Minibinder designs against a DUF3499 domain-containing protein

The target was a DUF3499 domain-containing protein from Actinomycetota.

Target sequence: MTGRHCSRTGCRAQAVVTLTYDYRDSLVAVGPLSPAPDPHGYDLCAEHDRRLLVPRGWDTVRYGAGPA

Starting binder sequence: SKKKYIEILFLMMQFVSDLEDELKKEAKEGKGEAEKKLEILKEIKKILDKVNEKGFDKMSEDELKNIIEQLIEKLEKMGPNAQDFIKMVKDML

Here is the predicted structure of the unmutated complex.
């Protein structure tokens, strides 16, 4: 039970995705949990992935683990 | 550069949403300070909504910095609910 936890304040849920962003391209990328912690990535549980707020005009790209 | 300020504002959007949910639960439990904190949170959300409408990329570095400083001042009124987040933001500055 030593998996990575969600990065949101006070959340103890197991992380399931890693979020990164690129402000130059106005992009949020959500993909599988990165192989190792990314200092510029944010690990999210399923609930906080679902609640994710994306700035107006930004694109969201999801990789990998979506429904087939 | 603008990168760190935009990152901070992105994180603030997420934190404010989580804090609102937490404060609504506290208000339901009858904690009197929760309602006052929700009023301050409305002010914070209004500022974030304006920034979001304008677009982070269309704001100068100085405008972004000033907005973040205003938001930090208001967040400090949240007491313990926001202290860890505020520390993180100040370390990023």
């Amino acid at each position: 039970m030593t998996g990575r936890h969600c990065s949101r304040t006070g959340c103890r849920a197991q992380a399931v995705v890693t979020l990164t962003y690129d402000y130059r391209d106005s992009l949020v990328a959500v993909g599988p949990l990165s192989p190792a912690p990314d200092p510029h990535g944010y690990d999210l549980c399923a609930e906080h992935d679902r609640r994710l707020l994306v700035p107006r005009g930004w694109d969201t790209v999801r990789y990998g683990a979506g429904p087939a | 550069s603008k990168k760190k300020y935009i990152e901070i504002l992105f994180l603030m959007m997420q934190f404010v949403s989580d804090l609102e949910d937490e404060l609504k639960k506290e208000a339901k439990e009858g904690k009197g300070e929760a309602e006052k904190k929700l009023e301050i949170l409305k002010e914070i959300k209004k500022i974030l909504d304006k920034v979001n409408e304008k677009g982070f990329d269309k704001m100068s570095e100085d405008e972004l910095k000033n907005i973040i400083e205003q938001l930090i001042e208001k967040l400090e009124k949240m007491g313990p609910n926001a202290q860890d987040f505020i520390k993180m933001v100040k370390d990023m500055l």

All structures and binding effects were computed rather than measured, and could be mistaken.

1. Carrying E7->M + Q14->L, the binder formed a much weaker predicted interaction than the starting design, which remained the working design. Both positions lay in the binder's first helix, where E7 had hydrogen-bonded to target Y21 and Y42, and Q14 to target R8 and the L53 backbone. Neither hydrophobic replacement could supply those bonds, a plausible reason why the variant could not be placed reliably on the target.

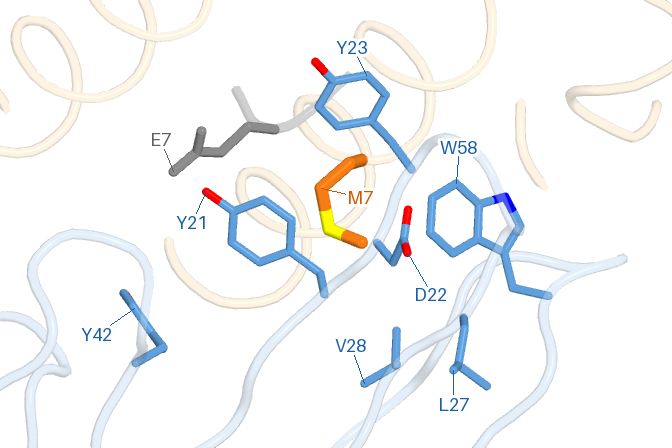
E7->M near target Y21, Y23 and Y42, with the old side chain gray, the new one orange and target residues blue. The close-ups each come from a single predicted structure, whose polar contacts are dashed; the description keeps to bonds found in a majority of the models.

2. L11->E left predicted binding essentially where it was. Like the leucine, this first-helix glutamate rested against target Y42, and it added a salt bridge to target R8 and a hydrogen bond to target Y21. However, binder D18 lost its own bridge to R8 and binder I6 left target W58, so gains and losses may have cancelled. The mutation was not kept.

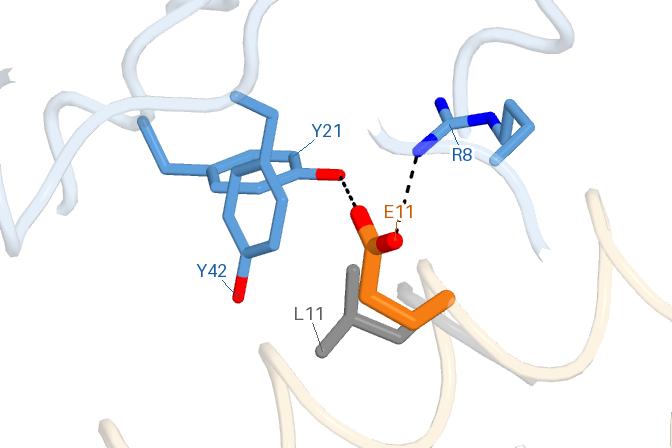
L11->E with target R8, Y21 and Y42.

3. For L11->G, predicted binding was lower, and the working design stayed. No dependable binding arrangement emerged. Glycine removed the side chain that had leaned on target Y42 and also tends to destabilize helices, either of which could have contributed.

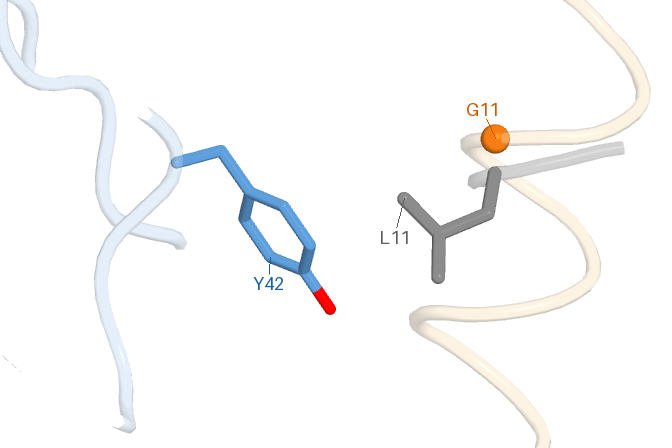
L11->G beside target Y42.

4. The binder with Q14->I + D18->N + F56->Y fell far below the working design in predicted binding and was dropped. Its position on the target was uncertain. Isoleucine could not reproduce the hydrogen bonds of Q14, asparagine lacked the charge that had paired D18 with target R8, and tyrosine added a hydroxyl to a loop residue lying against target P55. Their separate effects could not be distinguished.

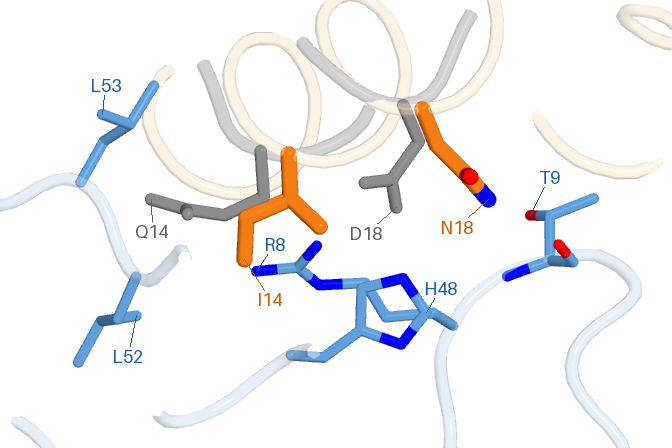
Q14->I + D18->N, laid onto the earlier design's pose, near target R8, H48 and L53.

5. With E53->D, the modelled interaction was about as strong as that of the working design. In the binder's second helix, E53 had only grazed target R56, whereas the shorter aspartate formed a salt bridge with it. Exposed charge pairs compete with water and often add little, which may have applied here. E53 was retained.

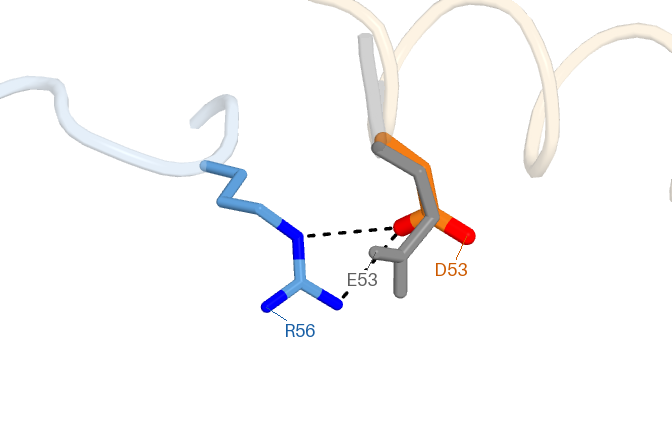
E53->D beside target R56.

6. E7->D + L11->Y moved predicted binding neither up nor down to any real extent, and the pair was not adopted. D7 kept the hydrogen bond to target Y21 but no longer reached target Y42, while Y11 took over the leucine's contact with that ring. Binder I6 lost contact with target W58. Together, a shorter acid at 7 and an aromatic at 11 appeared tolerable.

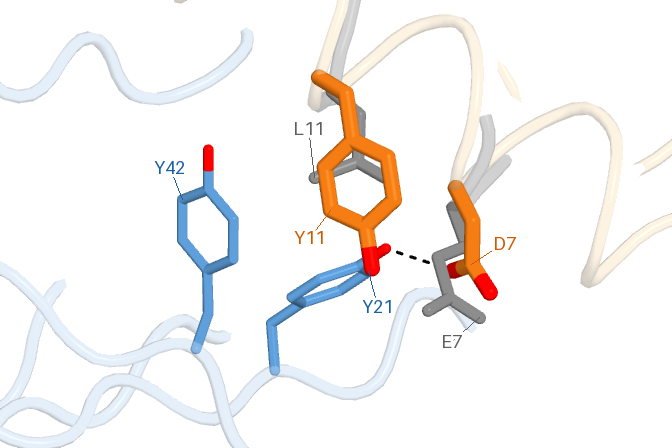
E7->D + L11->Y with target Y21 and Y42.

7. For E7->W + M13->I + Q14->Y, computed binding was far lower, so the working design stood. No trustworthy complex was obtained. Bulky rings replaced the binder's two hydrogen-bonding residues, and a stiffer, branched side chain replaced M13, which had lain against target L53 and P55. Crowding and lost polar contacts were both possible causes.

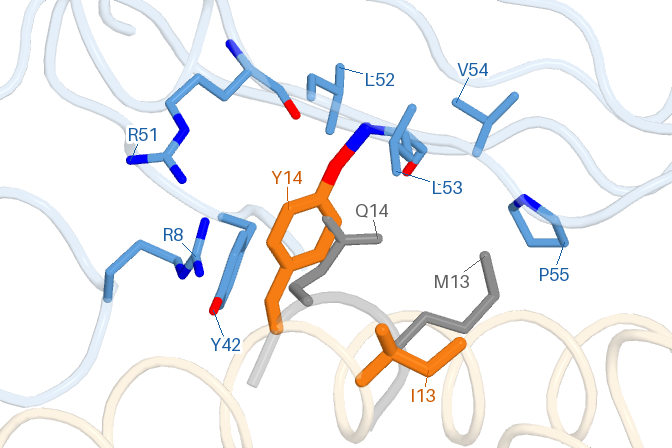
M13->I + Q14->Y near target R8, L53 and P55.

8. The binder with Q14->D alone greatly underperformed the working design in predicted binding and was set aside, with no reliable placement on the target. An acid might have seemed a good partner for target R8, but aspartate cannot donate a hydrogen bond as the glutamine amide can. This suggested that donation to the backbone of target L53 mattered more than charge.

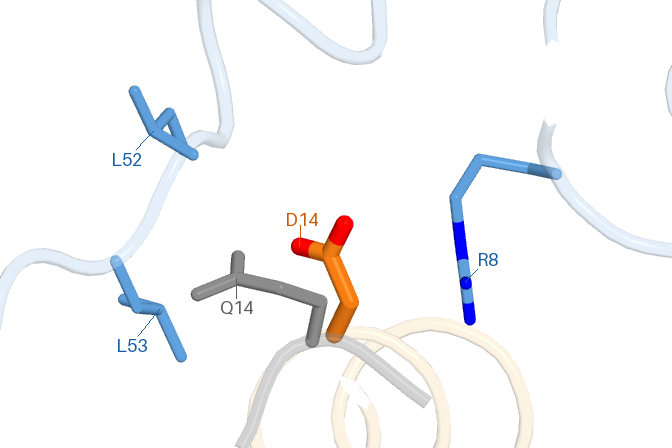
Q14->D near target R8, L52 and L53.

9. Carrying E7->P + Q14->S + E53->L, the binder had a much weaker predicted interaction, and the working design was unchanged. The way it sat on the target was unresolved. Proline removed the acid facing target Y21 and Y42 and could have distorted the first helix, serine was probably too short to replace Q14, and leucine removed a charge near target R56. None could be blamed individually.

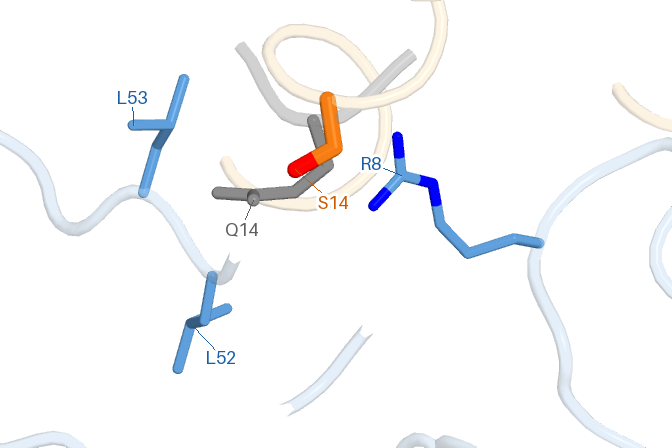
Q14->S near target R8, L52 and L53.

10. E7->L + L11->K pushed predicted binding sharply downward and left the complex poorly defined, so neither was kept. Leucine could not hydrogen-bond to target Y21 and Y42 as E7 had. Lysine put a positive charge where glutamate had reached target R8 in design 2, so repulsion may also have contributed.

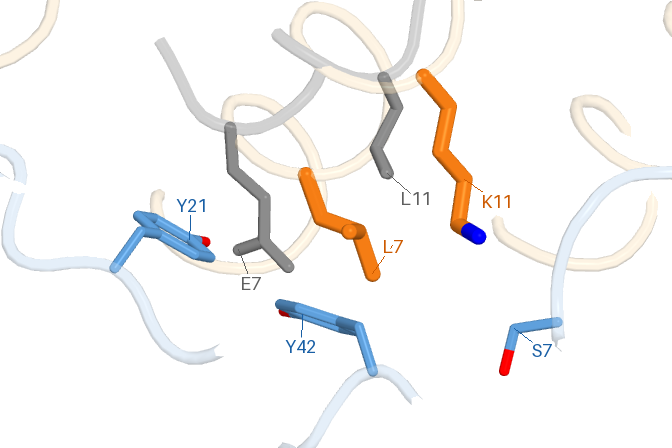
E7->L + L11->K near target Y21 and Y42.

11. For K3->N + G55->E, predicted binding was higher, and this became the working design. Near the start of the first helix, N3 lay against target Y23 as the lysine had. In the loop after the second helix, G55 had made no lasting contact, whereas E55 rested on target R56 and formed a salt bridge with it. Binder N52 lost contact with target P55. The new charge pair was a plausible source of the gain, although neither mutation was tested alone.

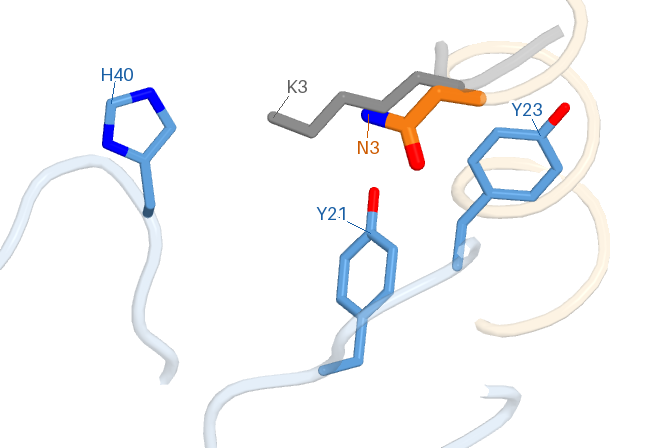
K3->N near target Y21, Y23 and H40.

12. The binder with F10->M outperformed the working design in predicted binding and replaced it. In the first helix, F10 had touched target L19, V28 and P55. Methionine kept P55 and traded the others for target Y21, Y23 and W58, suggesting that a flexible, sulfur-containing chain suited these aromatic rings. Binder D57 gained a hydrogen bond to target W58, and binder F85 met target T9. The gain came even though binder Q14 and D18 lost their polar bonds to target R8.

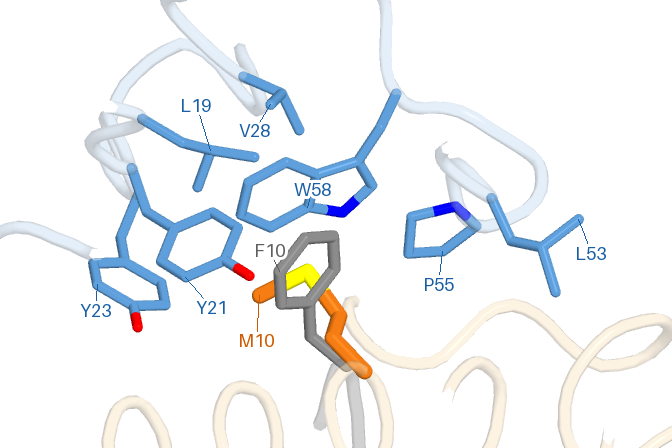
F10->M among target L19, Y21, Y23, V28, P55 and W58.

13. With D18->A, the predicted interaction was weaker than that of the working design, which was retained. By this stage D18, in the first helix, hydrogen-bonded to target H48 and formed a salt bridge with target R51. Alanine merely brushed R51, and binder F85 lost contact with target T9. Leaving no polar group beside these two polar target residues may have been the cost.

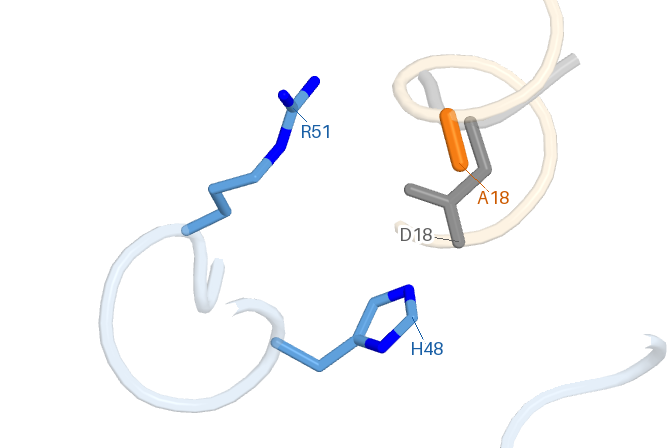
D18->A with target H48 and R51.

14. Q14->N pushed predicted binding upward and was carried forward. Asparagine preserved the contact with target R8 and the hydrogen bond to the target L53 backbone, and it also nestled against L53. Binder E53 lost a salt bridge to target R56, and F85 lost contact with target T9. Unlike the earlier substitutions here, this one kept the amide, and its shorter reach apparently suited the interface of the M10 binder.

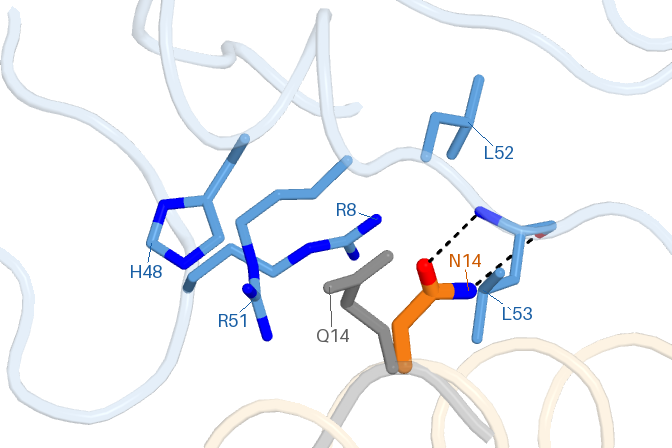
Q14->N with target R8, L52 and L53.

15. For E7->I, modelled binding was far lower, and E7 stayed. Isoleucine still touched target Y21 but lost both the hydrogen bond and the packing with target Y42. Binder M10 shifted from target Y23 and W58 toward V28, L52 and V54, and binder I6 also left Y23. This single mutation suggested that the acid helped hold the helix in position against the target's aromatic residues.

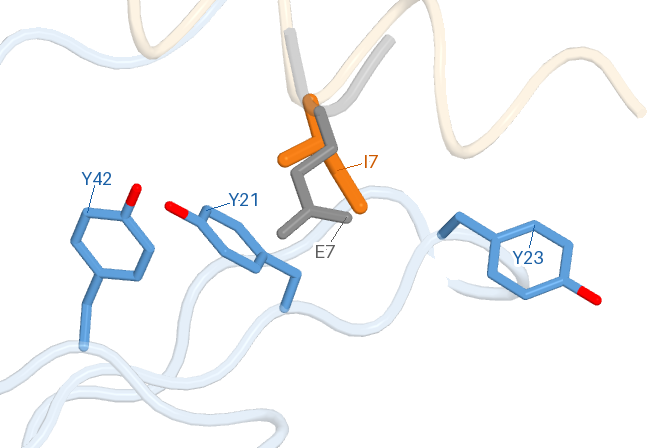
E7->I with target Y21, Y23 and Y42.

16. The binder with D18->S roughly matched the working design in predicted binding and was not adopted. Serine gave up the hydrogen bond to target H48 and the salt bridge to R51, only skimming both, while binder F85 regained target T9. The charge therefore seemed dispensable here. A small polar group may have suited the site better than alanine, but the two were tested in different backgrounds, and the contacts did not settle it.

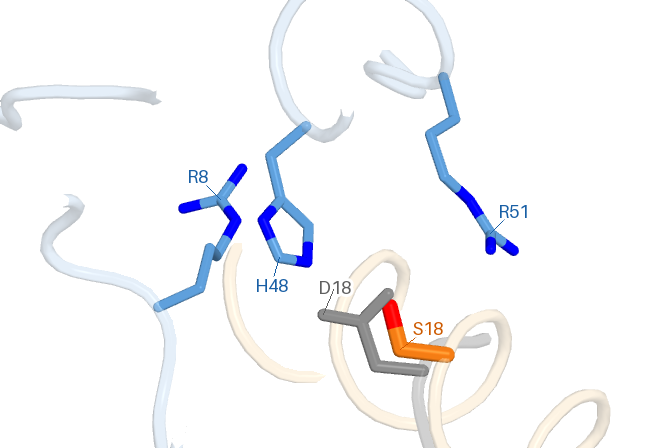
D18->S near target R8, H48 and R51.

17. Carrying E33->Y + I40->T + D84->E, the binder formed a predicted interaction on a par with the working design, so the mutations were left out. Positions 33 and 40, in the second helix, had no persistent target contact before or after. In the fourth helix, the longer E84 settled against target T9, which D84 had scarcely reached, without evident benefit.

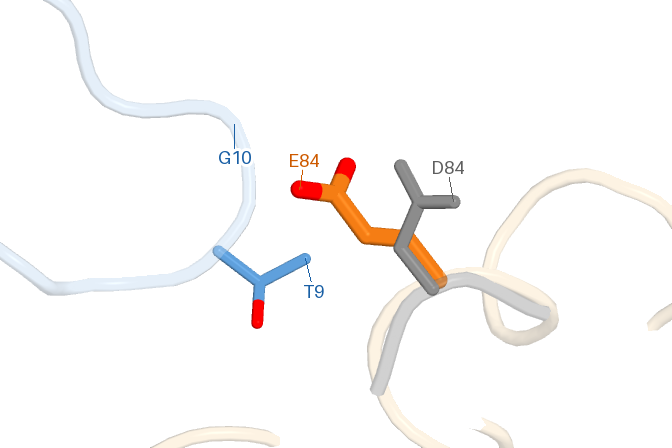
D84->E near target T9 and G10.

18. S17->E + E35->K + V51->A raised predicted binding, and this became the working design. In the first helix, S17 had hydrogen-bonded to target R51 through both its side chain and its backbone. E17 kept the backbone bond, lost the other and lay against target L53, with no salt bridge of its own. Binder positions 35 and 51, in the second helix, stayed out of steady contact, while binder D57 gained packing against target W58. The added packing may have helped, but indirect effects of K35 or A51 could not be excluded.

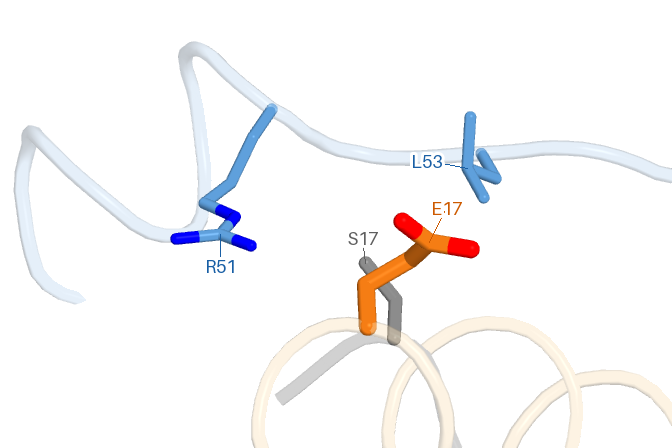
S17->E with target R51 and L53.

Design 18 was the best overall, combining K3->N + F10->M + Q14->N + S17->E + E35->K + V51->A + G55->E. Its interface was modelled with confidence, and its predicted binding was far better than that of the starting design.

Final binder sequence: SKNKYIEILMLMMNFVEDLEDELKKEAKEGKGEAKKKLEILKEIKKILDKANEKEFDKMSEDELKNIIEQLIEKLEKMGPNAQDFIKMVKDML

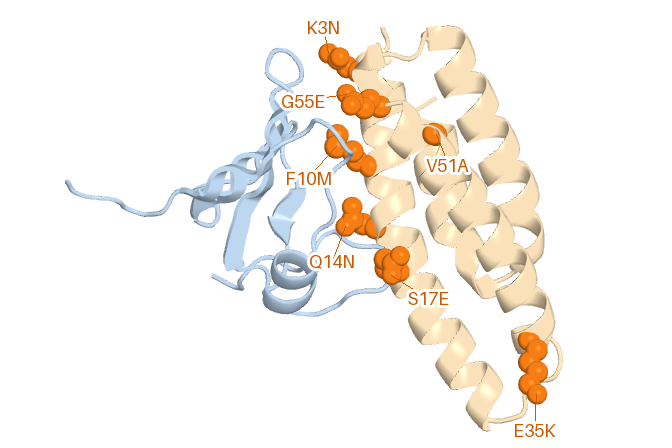
The whole final complex, with the target pale blue, the binder pale orange and side chains that differ from the start as orange spheres.

The predictions favored a first helix that combined packing with well-placed polar groups. Binder position 7 needed an acid facing target Y21 and Y42, and position 14 an amide bonding to the target L53 backbone, preferably asparagine. At position 10, methionine was favored over phenylalanine among target Y21, Y23, P55 and W58. Position 11 needed a side chain against target Y42, with leucine, glutamate and, alongside D7, tyrosine all accepted. Binder I6, M13 and F15 supplied further packing.

Around that core, the best design set acids against the target's arginines: binder D18 and D21 at R51, and E53 and E55 at R56, with binder D57 meeting target S26 and W58. An extra salt bridge did not by itself guarantee a predicted gain, and serine could stand in at 18. The predictions argued against hydrophobic residues at 7, loss of the amide at 14, glycine at 11 and alanine at 18. Proline at 7 and lysine at 11 were also suspect, although each was tried only alongside other mutations.